Q: The target is a DUF2188 domain-containing protein from Caulobacterales: MALLISVAPTGDGWAVSSDVLENDLTFERGGRAEAAARSLAGRWAEKGANAEVRIFLKDGALAGRILHPAYGRPEVLAG

The starting minibinder is: SGKSAKELKEELYERFFFRQSNDEEAENPELAKRMEKARKFAKKKVKEIEKEIDEEVPDEEDEKAKEKIEDKIDDAWDAVIEIISKN

All structures and binding outcomes here are computed, not measured.

The first candidate is Glu11Tyr/Asp23Asn. Binder Glu11, in helix 1, forms a salt bridge with target Arg38, while loop residue Asp23 grazes target Ala78 and Gly79. Would swapping the starting design for this one improve predicted binding?

A: No, it's a lateral change. Tyr11 brushes target Ala35, and Asn23 rests against Gly79. Binder Glu14 also loses its salt bridge to Arg38, so those charge pairs seem dispensable.

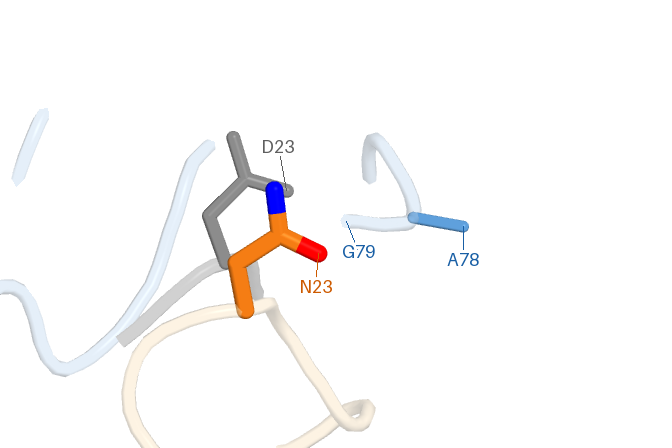
Asp23Asn near target Ala78 and Gly79, with the old side chain gray, the new one orange and target residues blue. Each close-up shows one of several predicted models, with close polar atoms joined by dashes; the description keeps to bonds found in a majority of the models.

Q: Binder Glu11 pairs with target Arg38, and Asp78, in helix 3, bonds to target Arg29 and the Gly31 backbone. How would you describe the predicted impact of Glu11Met/Asp78Pro?

A: Strongly negative, most likely. No reliable complex emerges. Proline removes a charge and may distort the helix, though its effect isn't separated from that of Met11.

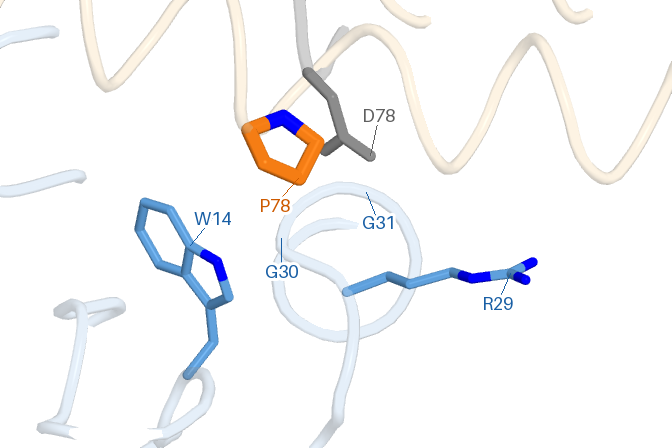
Asp78Pro beside target Trp14, Arg29, Gly30 and Gly31.

Q: Binder Asp23 skims target Ala78 and Gly79, and Leu31, in helix 2, skims target Leu57 and Ala61. Is predicted binding gained or reduced with Asp23Glu/Leu31Ala?

A: Neither; it's about unchanged. Both new residues lack lasting target contacts, suggesting that the old glancing ones contribute little.

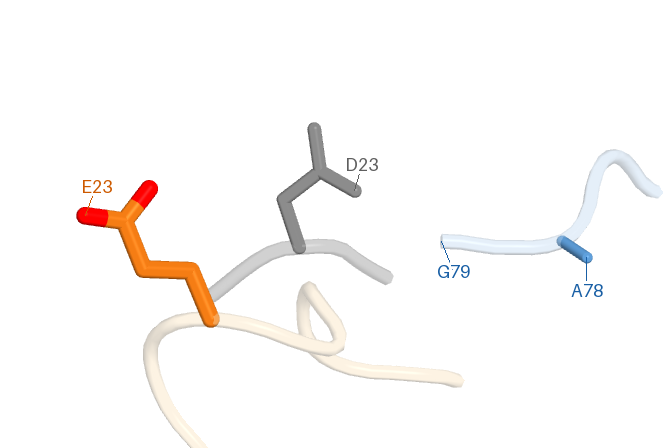
Asp23Glu near target Ala78 and Gly79.

Q: Binder Arg15, in helix 1, bonds to target Glu34 and the Gly31 backbone but sits near positively charged Arg32 and Arg38. Loop residue Glu24 contacts target Ala61 and Leu62. Choose one predicted label for Arg15Ala/Glu24Phe: beneficial, detrimental or neutral.

A: Beneficial, and this becomes the running best. The binder shifts, Ala15 only grazes target Glu34 and Arg38, and Phe24 lies along Leu62, Ala63, Gly64 and Arg65. Less charge repulsion, added nonpolar contact or both could explain it.

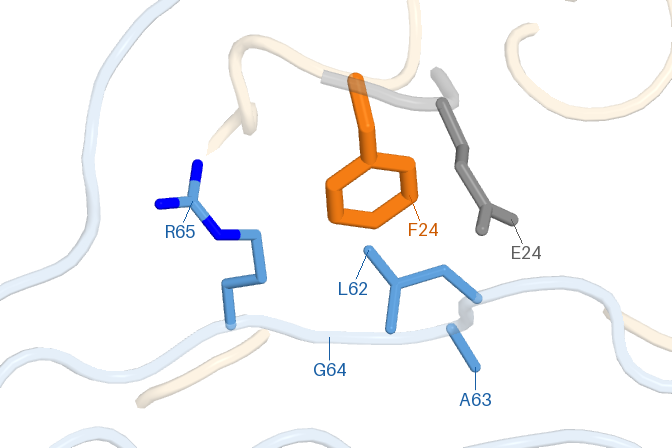
Glu24Phe beside target Leu62 through Arg65, with the old binder overlaid on the new pose.

Q: Binder Glu25, in the loop, has no lasting target contact. Would adopting Glu25Phe improve predicted binding?

A: No, it's a sideways move. Phe25 finds no partner either, and binder Phe24 loses touch with target Leu62 and Ala63. A nonpolar ring presumably needs a surface to cover.

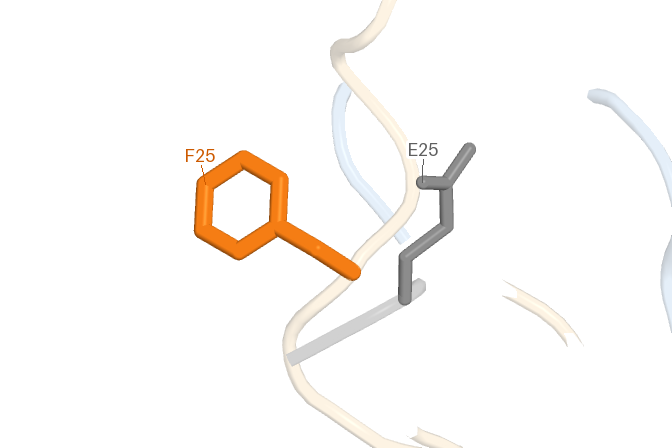
Glu25Phe, with no target residue close enough to draw.

Q: Binder Phe17, in helix 1, leans on target Ile66. What impact is expected from Phe17Leu?

A: Negligible, most likely. Leucine keeps that contact, so a nonpolar side chain seems sufficient without a ring.

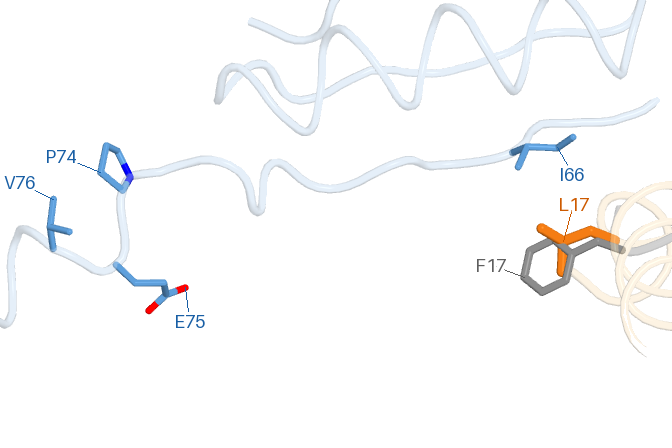
Phe17Leu beside target Ile66, Pro74, Glu75 and Val76.

Q: Binder loop residue Asn22 hydrogen-bonds to the backbone of target Arg65. Does modelled binding rise or fall with Asn22Thr?

A: Neither; it holds roughly steady. Thr22 loses the bond, which may be worth little because water can take its place.

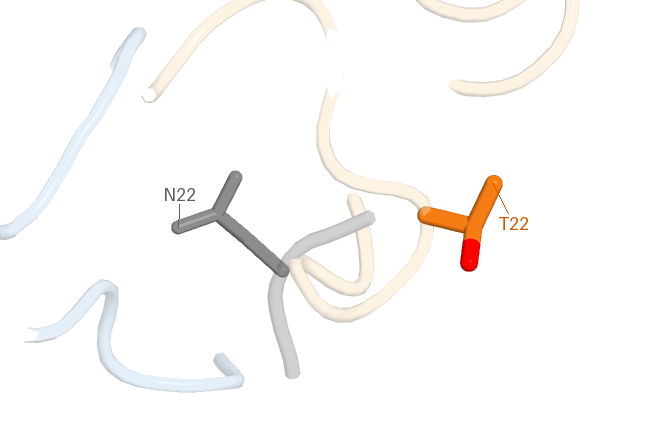
Asn22Thr, with the old binder overlaid on the new pose and no target residue in range.

Q: Binder Ala15 brushes target Glu34 and Arg38, while Ile84, in helix 3, meets target Leu57 and Ala63. Is Ala15Lys/Ile84Phe predicted to be beneficial, detrimental or neutral?

A: Severely detrimental, with no dependable placement of the binder. Lysine returns positive charge near the target's arginines, but the starting design docks with arginine there. Crowding by Phe84 may therefore contribute.

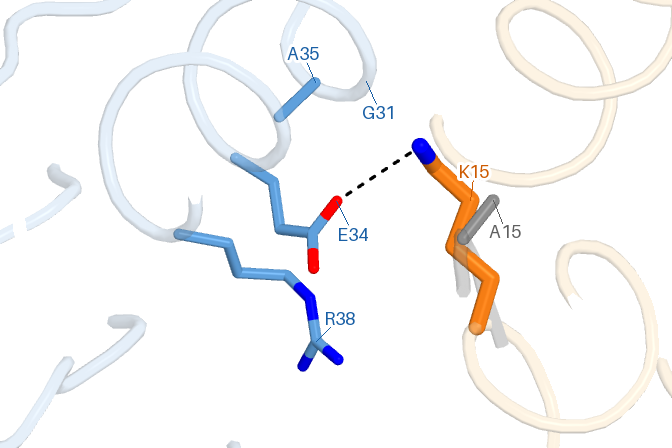
Ala15Lys beside target Gly31, Glu34, Ala35 and Arg38.

Q: Binder Glu14, in helix 1, has a salt bridge and a backbone hydrogen bond to target Arg38. Phe24 covers target Leu62 through Arg65. Would switching to Glu14Gln/Phe24Met improve predicted binding?

A: No, it comes out about level. Gln14 keeps only the backbone bond, and Met24 reaches only target Leu62. Neither the charge nor the ring appears essential.

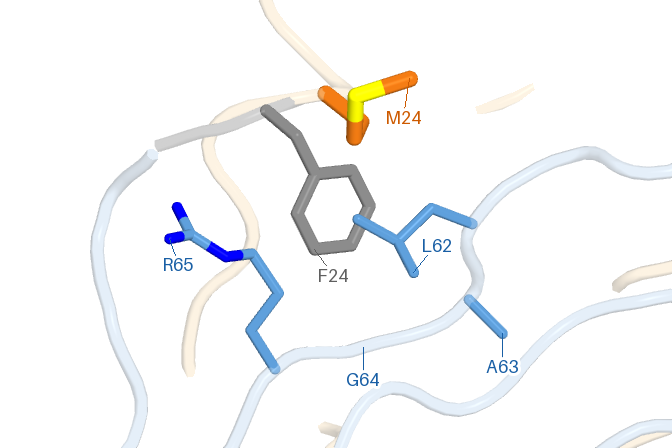
Phe24Met beside target Leu62 through Arg65.

Q: Binder Asp74, in helix 3, lies against target Arg29 and forms a salt bridge with Arg32. How would you describe the modelled impact of Asp74Glu?

A: Probably negligible. Glu74 retains those contacts and adds a backbone hydrogen bond to Arg29. Either acid seems to suit this basic patch.

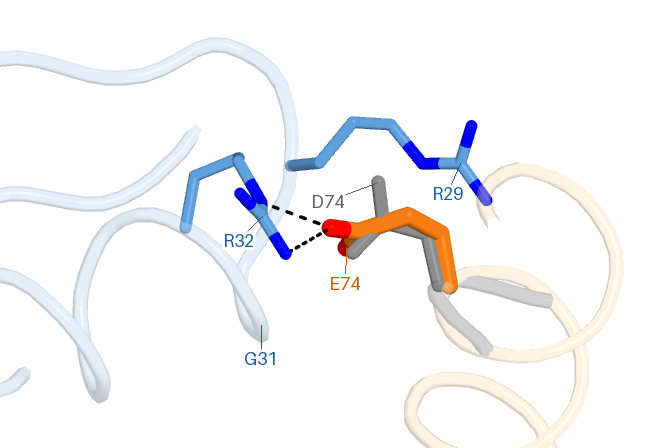
Asp74Glu beside target Arg29, Gly31 and Arg32.

Q: Binder Ser85, late in helix 3, just reaches target Leu57. Is predicted binding gained or reduced with Ser85Ala?

A: Neither. Ala85 settles against Leu57, but probably buries too little surface to matter.

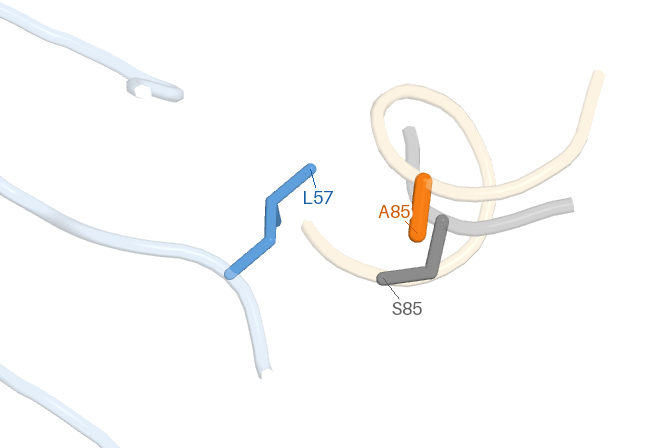
Ser85Ala beside target Leu57.

Q: Binder loop residue Ser21 grazes target Val76, and Asp75, in helix 3, forms a salt bridge with target Arg29. Which predicted label fits Ser21Met/Asp75Tyr: beneficial, detrimental or neutral?

A: Detrimental, by a wide margin. Met21 has no stable partner. Tyr75 touches and hydrogen-bonds to Arg29 but cannot balance its charge, a plausible cost, although either edit could be responsible.

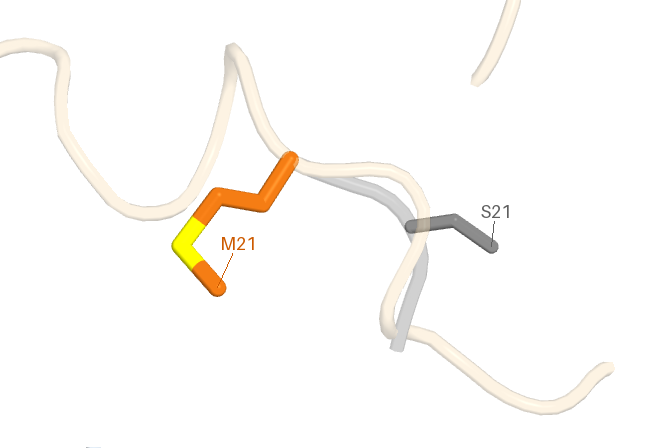
Ser21Met, with the old binder overlaid on the new pose and no target residue in range.

Q: Binder Ala15 skims target Glu34 and Arg38, and Asp74 contacts target Arg29 and pairs with Arg32. Would Ala15Asn/Asp74Phe beat the running best in predicted binding?

A: No, it's a lateral change. Asn15 stays peripheral, and Phe74 rests on target Gly31 and Arg32. The binder shifts, bringing its Phe16 to target Glu34, Ile55 and Gly64, which may offset the lost salt bridge.

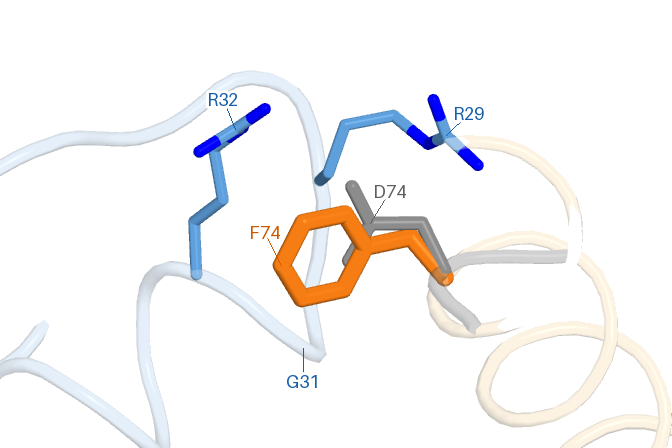
Asp74Phe beside target Arg29, Gly31 and Arg32.

Q: Binder Glu14 bonds to target Arg38, while Gln20, also in helix 1, now has no consistent partner. What impact is predicted for Glu14Ala/Gln20Met?

A: Positive, most likely, making this the running best. Ala14 keeps the backbone bond to Arg38, and Met20 remains unengaged. Binder Arg19 gains a hydrogen bond to the target's Ala63 backbone, and binder Ser21 meets target Val76. Both new residues favor helices, which might help, but the credit can't be divided.

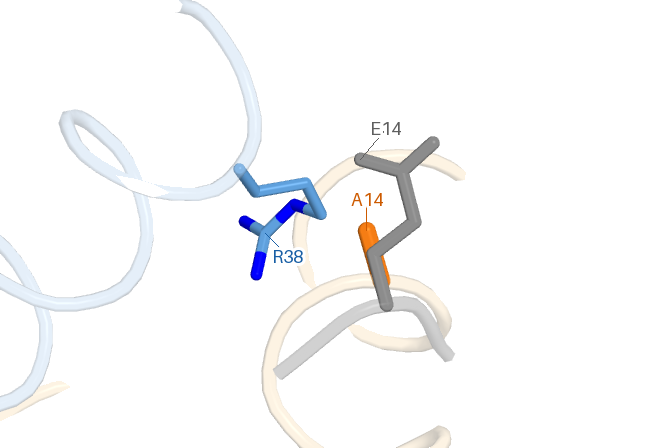
Glu14Ala beside target Arg38.

Q: Binder Phe24 touches target Leu62 through Arg65 and Gly79, and Asp75 pairs with target Arg29. Is computed binding gained or reduced with Phe24His/Asp75Tyr?

A: Reduced. His24 loses hold of the target, and Tyr75 lies against Arg29 without a salt bridge. Both candidates containing Asp75Tyr fare worse, which suggests the acid matters without isolating it.

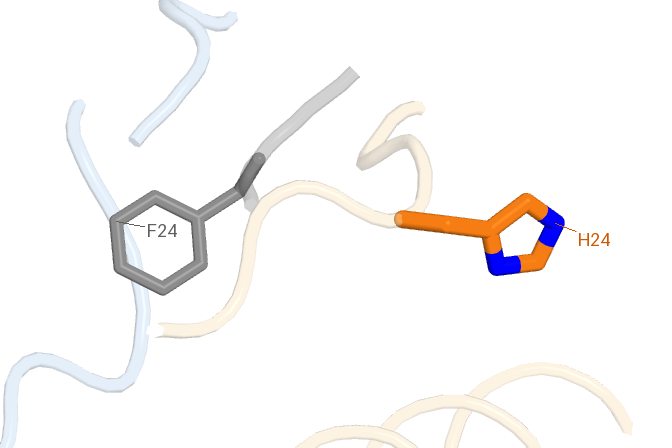
Phe24His, with the old binder overlaid on the new pose and no target residue in range.

Q: Binder Trp77, in helix 3, nestles against target Trp14, Gly30 and Gly31 and hydrogen-bonds to Glu34. Do the predictions label Trp77Asn beneficial, detrimental or neutral?

A: Strongly detrimental. Asn77 contacts only target Gly31, bonding to its backbone. The glycines probably leave room for a broad ring beside target Trp14, a space asparagine cannot fill. New polar contacts elsewhere don't compensate.

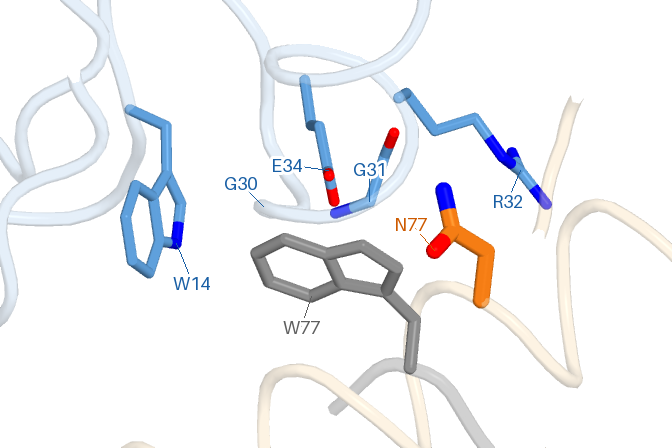
Trp77Asn beside target Trp14, Gly30, Gly31, Arg32 and Glu34.

Q: Binder Arg19, in helix 1, hydrogen-bonds to the backbone of target Ala63. Would swapping the running best for Arg19Thr improve predicted binding?

A: Yes, an improvement, and it is carried forward. Thr19 has no persistent target contact, but binder Phe17 gains target Ile66 and Glu75, and binder Trp77 gains target Ile55. Other contacts drop away, so the cause is uncertain; removing a long, charged side chain may let the rings seat better.

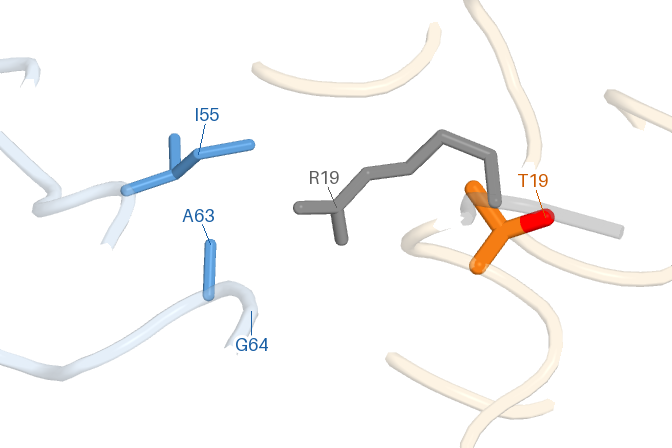
Arg19Thr near target Ile55, Ala63 and Gly64.

Q: Binder Lys40, in helix 2, doesn't engage the target. How would you describe the expected impact of Lys40Asn?

A: Negligible, most likely. Asn40 also stays clear, as expected for a position outside the interface.

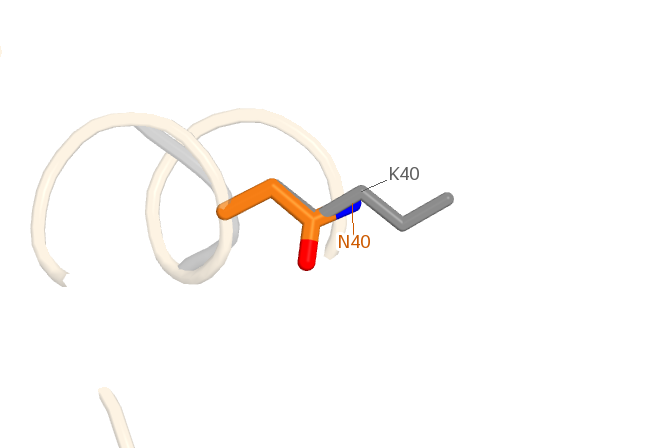
Lys40Asn, with no target residue close enough to draw.

Q: Binder Asp71, in helix 3, brushes target Arg29, and Trp77 sits against target Trp14, Gly30, Gly31, Glu34 and Ile55. Is predicted binding gained or reduced with Asp71Arg/Trp77Lys?

A: Sharply reduced, leaving no trustworthy docked arrangement. Losing the tryptophan is costly even alone, and added positive charge near the target's arginines may compound that.

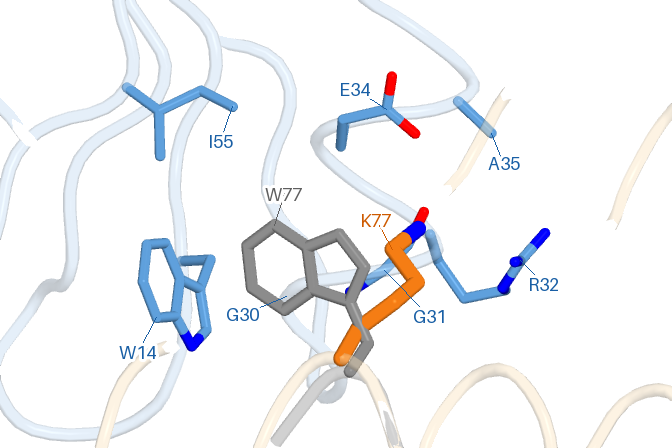
Asp71Arg/Trp77Lys overlaid on the earlier pose, showing Trp77Lys near target Trp14, Gly31, Glu34 and Ile55.

Q: Which design is best overall?

A: The one carrying Glu14Ala/Arg15Ala/Arg19Thr/Gln20Met/Glu24Phe, predicted to bind far better than the start, with a confidently modelled interface: SGKSAKELKEELYAAFFFTMSNDFEAENPELAKRMEKARKFAKKKVKEIEKEIDEEVPDEEDEKAKEKIEDKIDDAWDAVIEIISKN

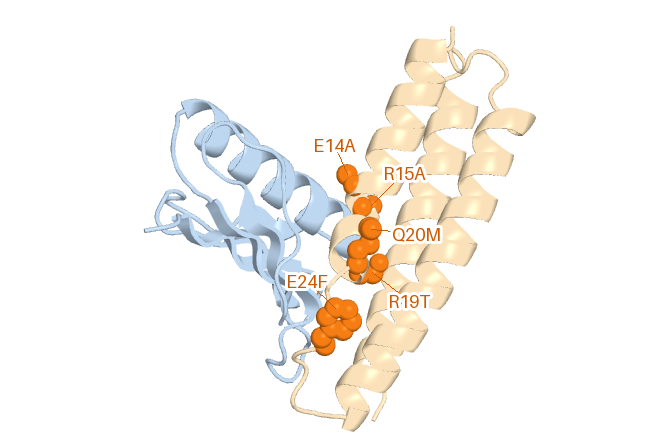
The final complex, with the target pale blue, the binder pale orange and side chains changed from the start as orange spheres.

Q: What does this target want from a binder?

A: The predictions favor a large aromatic at binder position 77, where tryptophan covers target Trp14, Gly30, Gly31 and Ile55. Nonpolar residues extend that surface: binder Ile81 and Ile84 meet target Leu57, Phe18 meets target Ile55, Ala63, Gly64 and Ile66, and Phe17 meets target Ile66 and Pro74 through Val76. Leucine also serves at 17 in an earlier design.

Binder Asp75 and Asp78 pair with target Arg29 and look worth keeping, though neither is changed alone. The acids at binder 11 and 74, facing target Arg38 and Arg32, appear more replaceable. Small, uncharged residues suit binder 14, 15 and 19. Phe24 arrives with a gain but isn't among the final design's main contacts.

The predictions chiefly warn against a small polar residue at binder 77. With less certainty, since these come in paired edits, they disfavor proline at 78, tyrosine at 75, extra bulk at 84 and positive charge facing the target's arginines.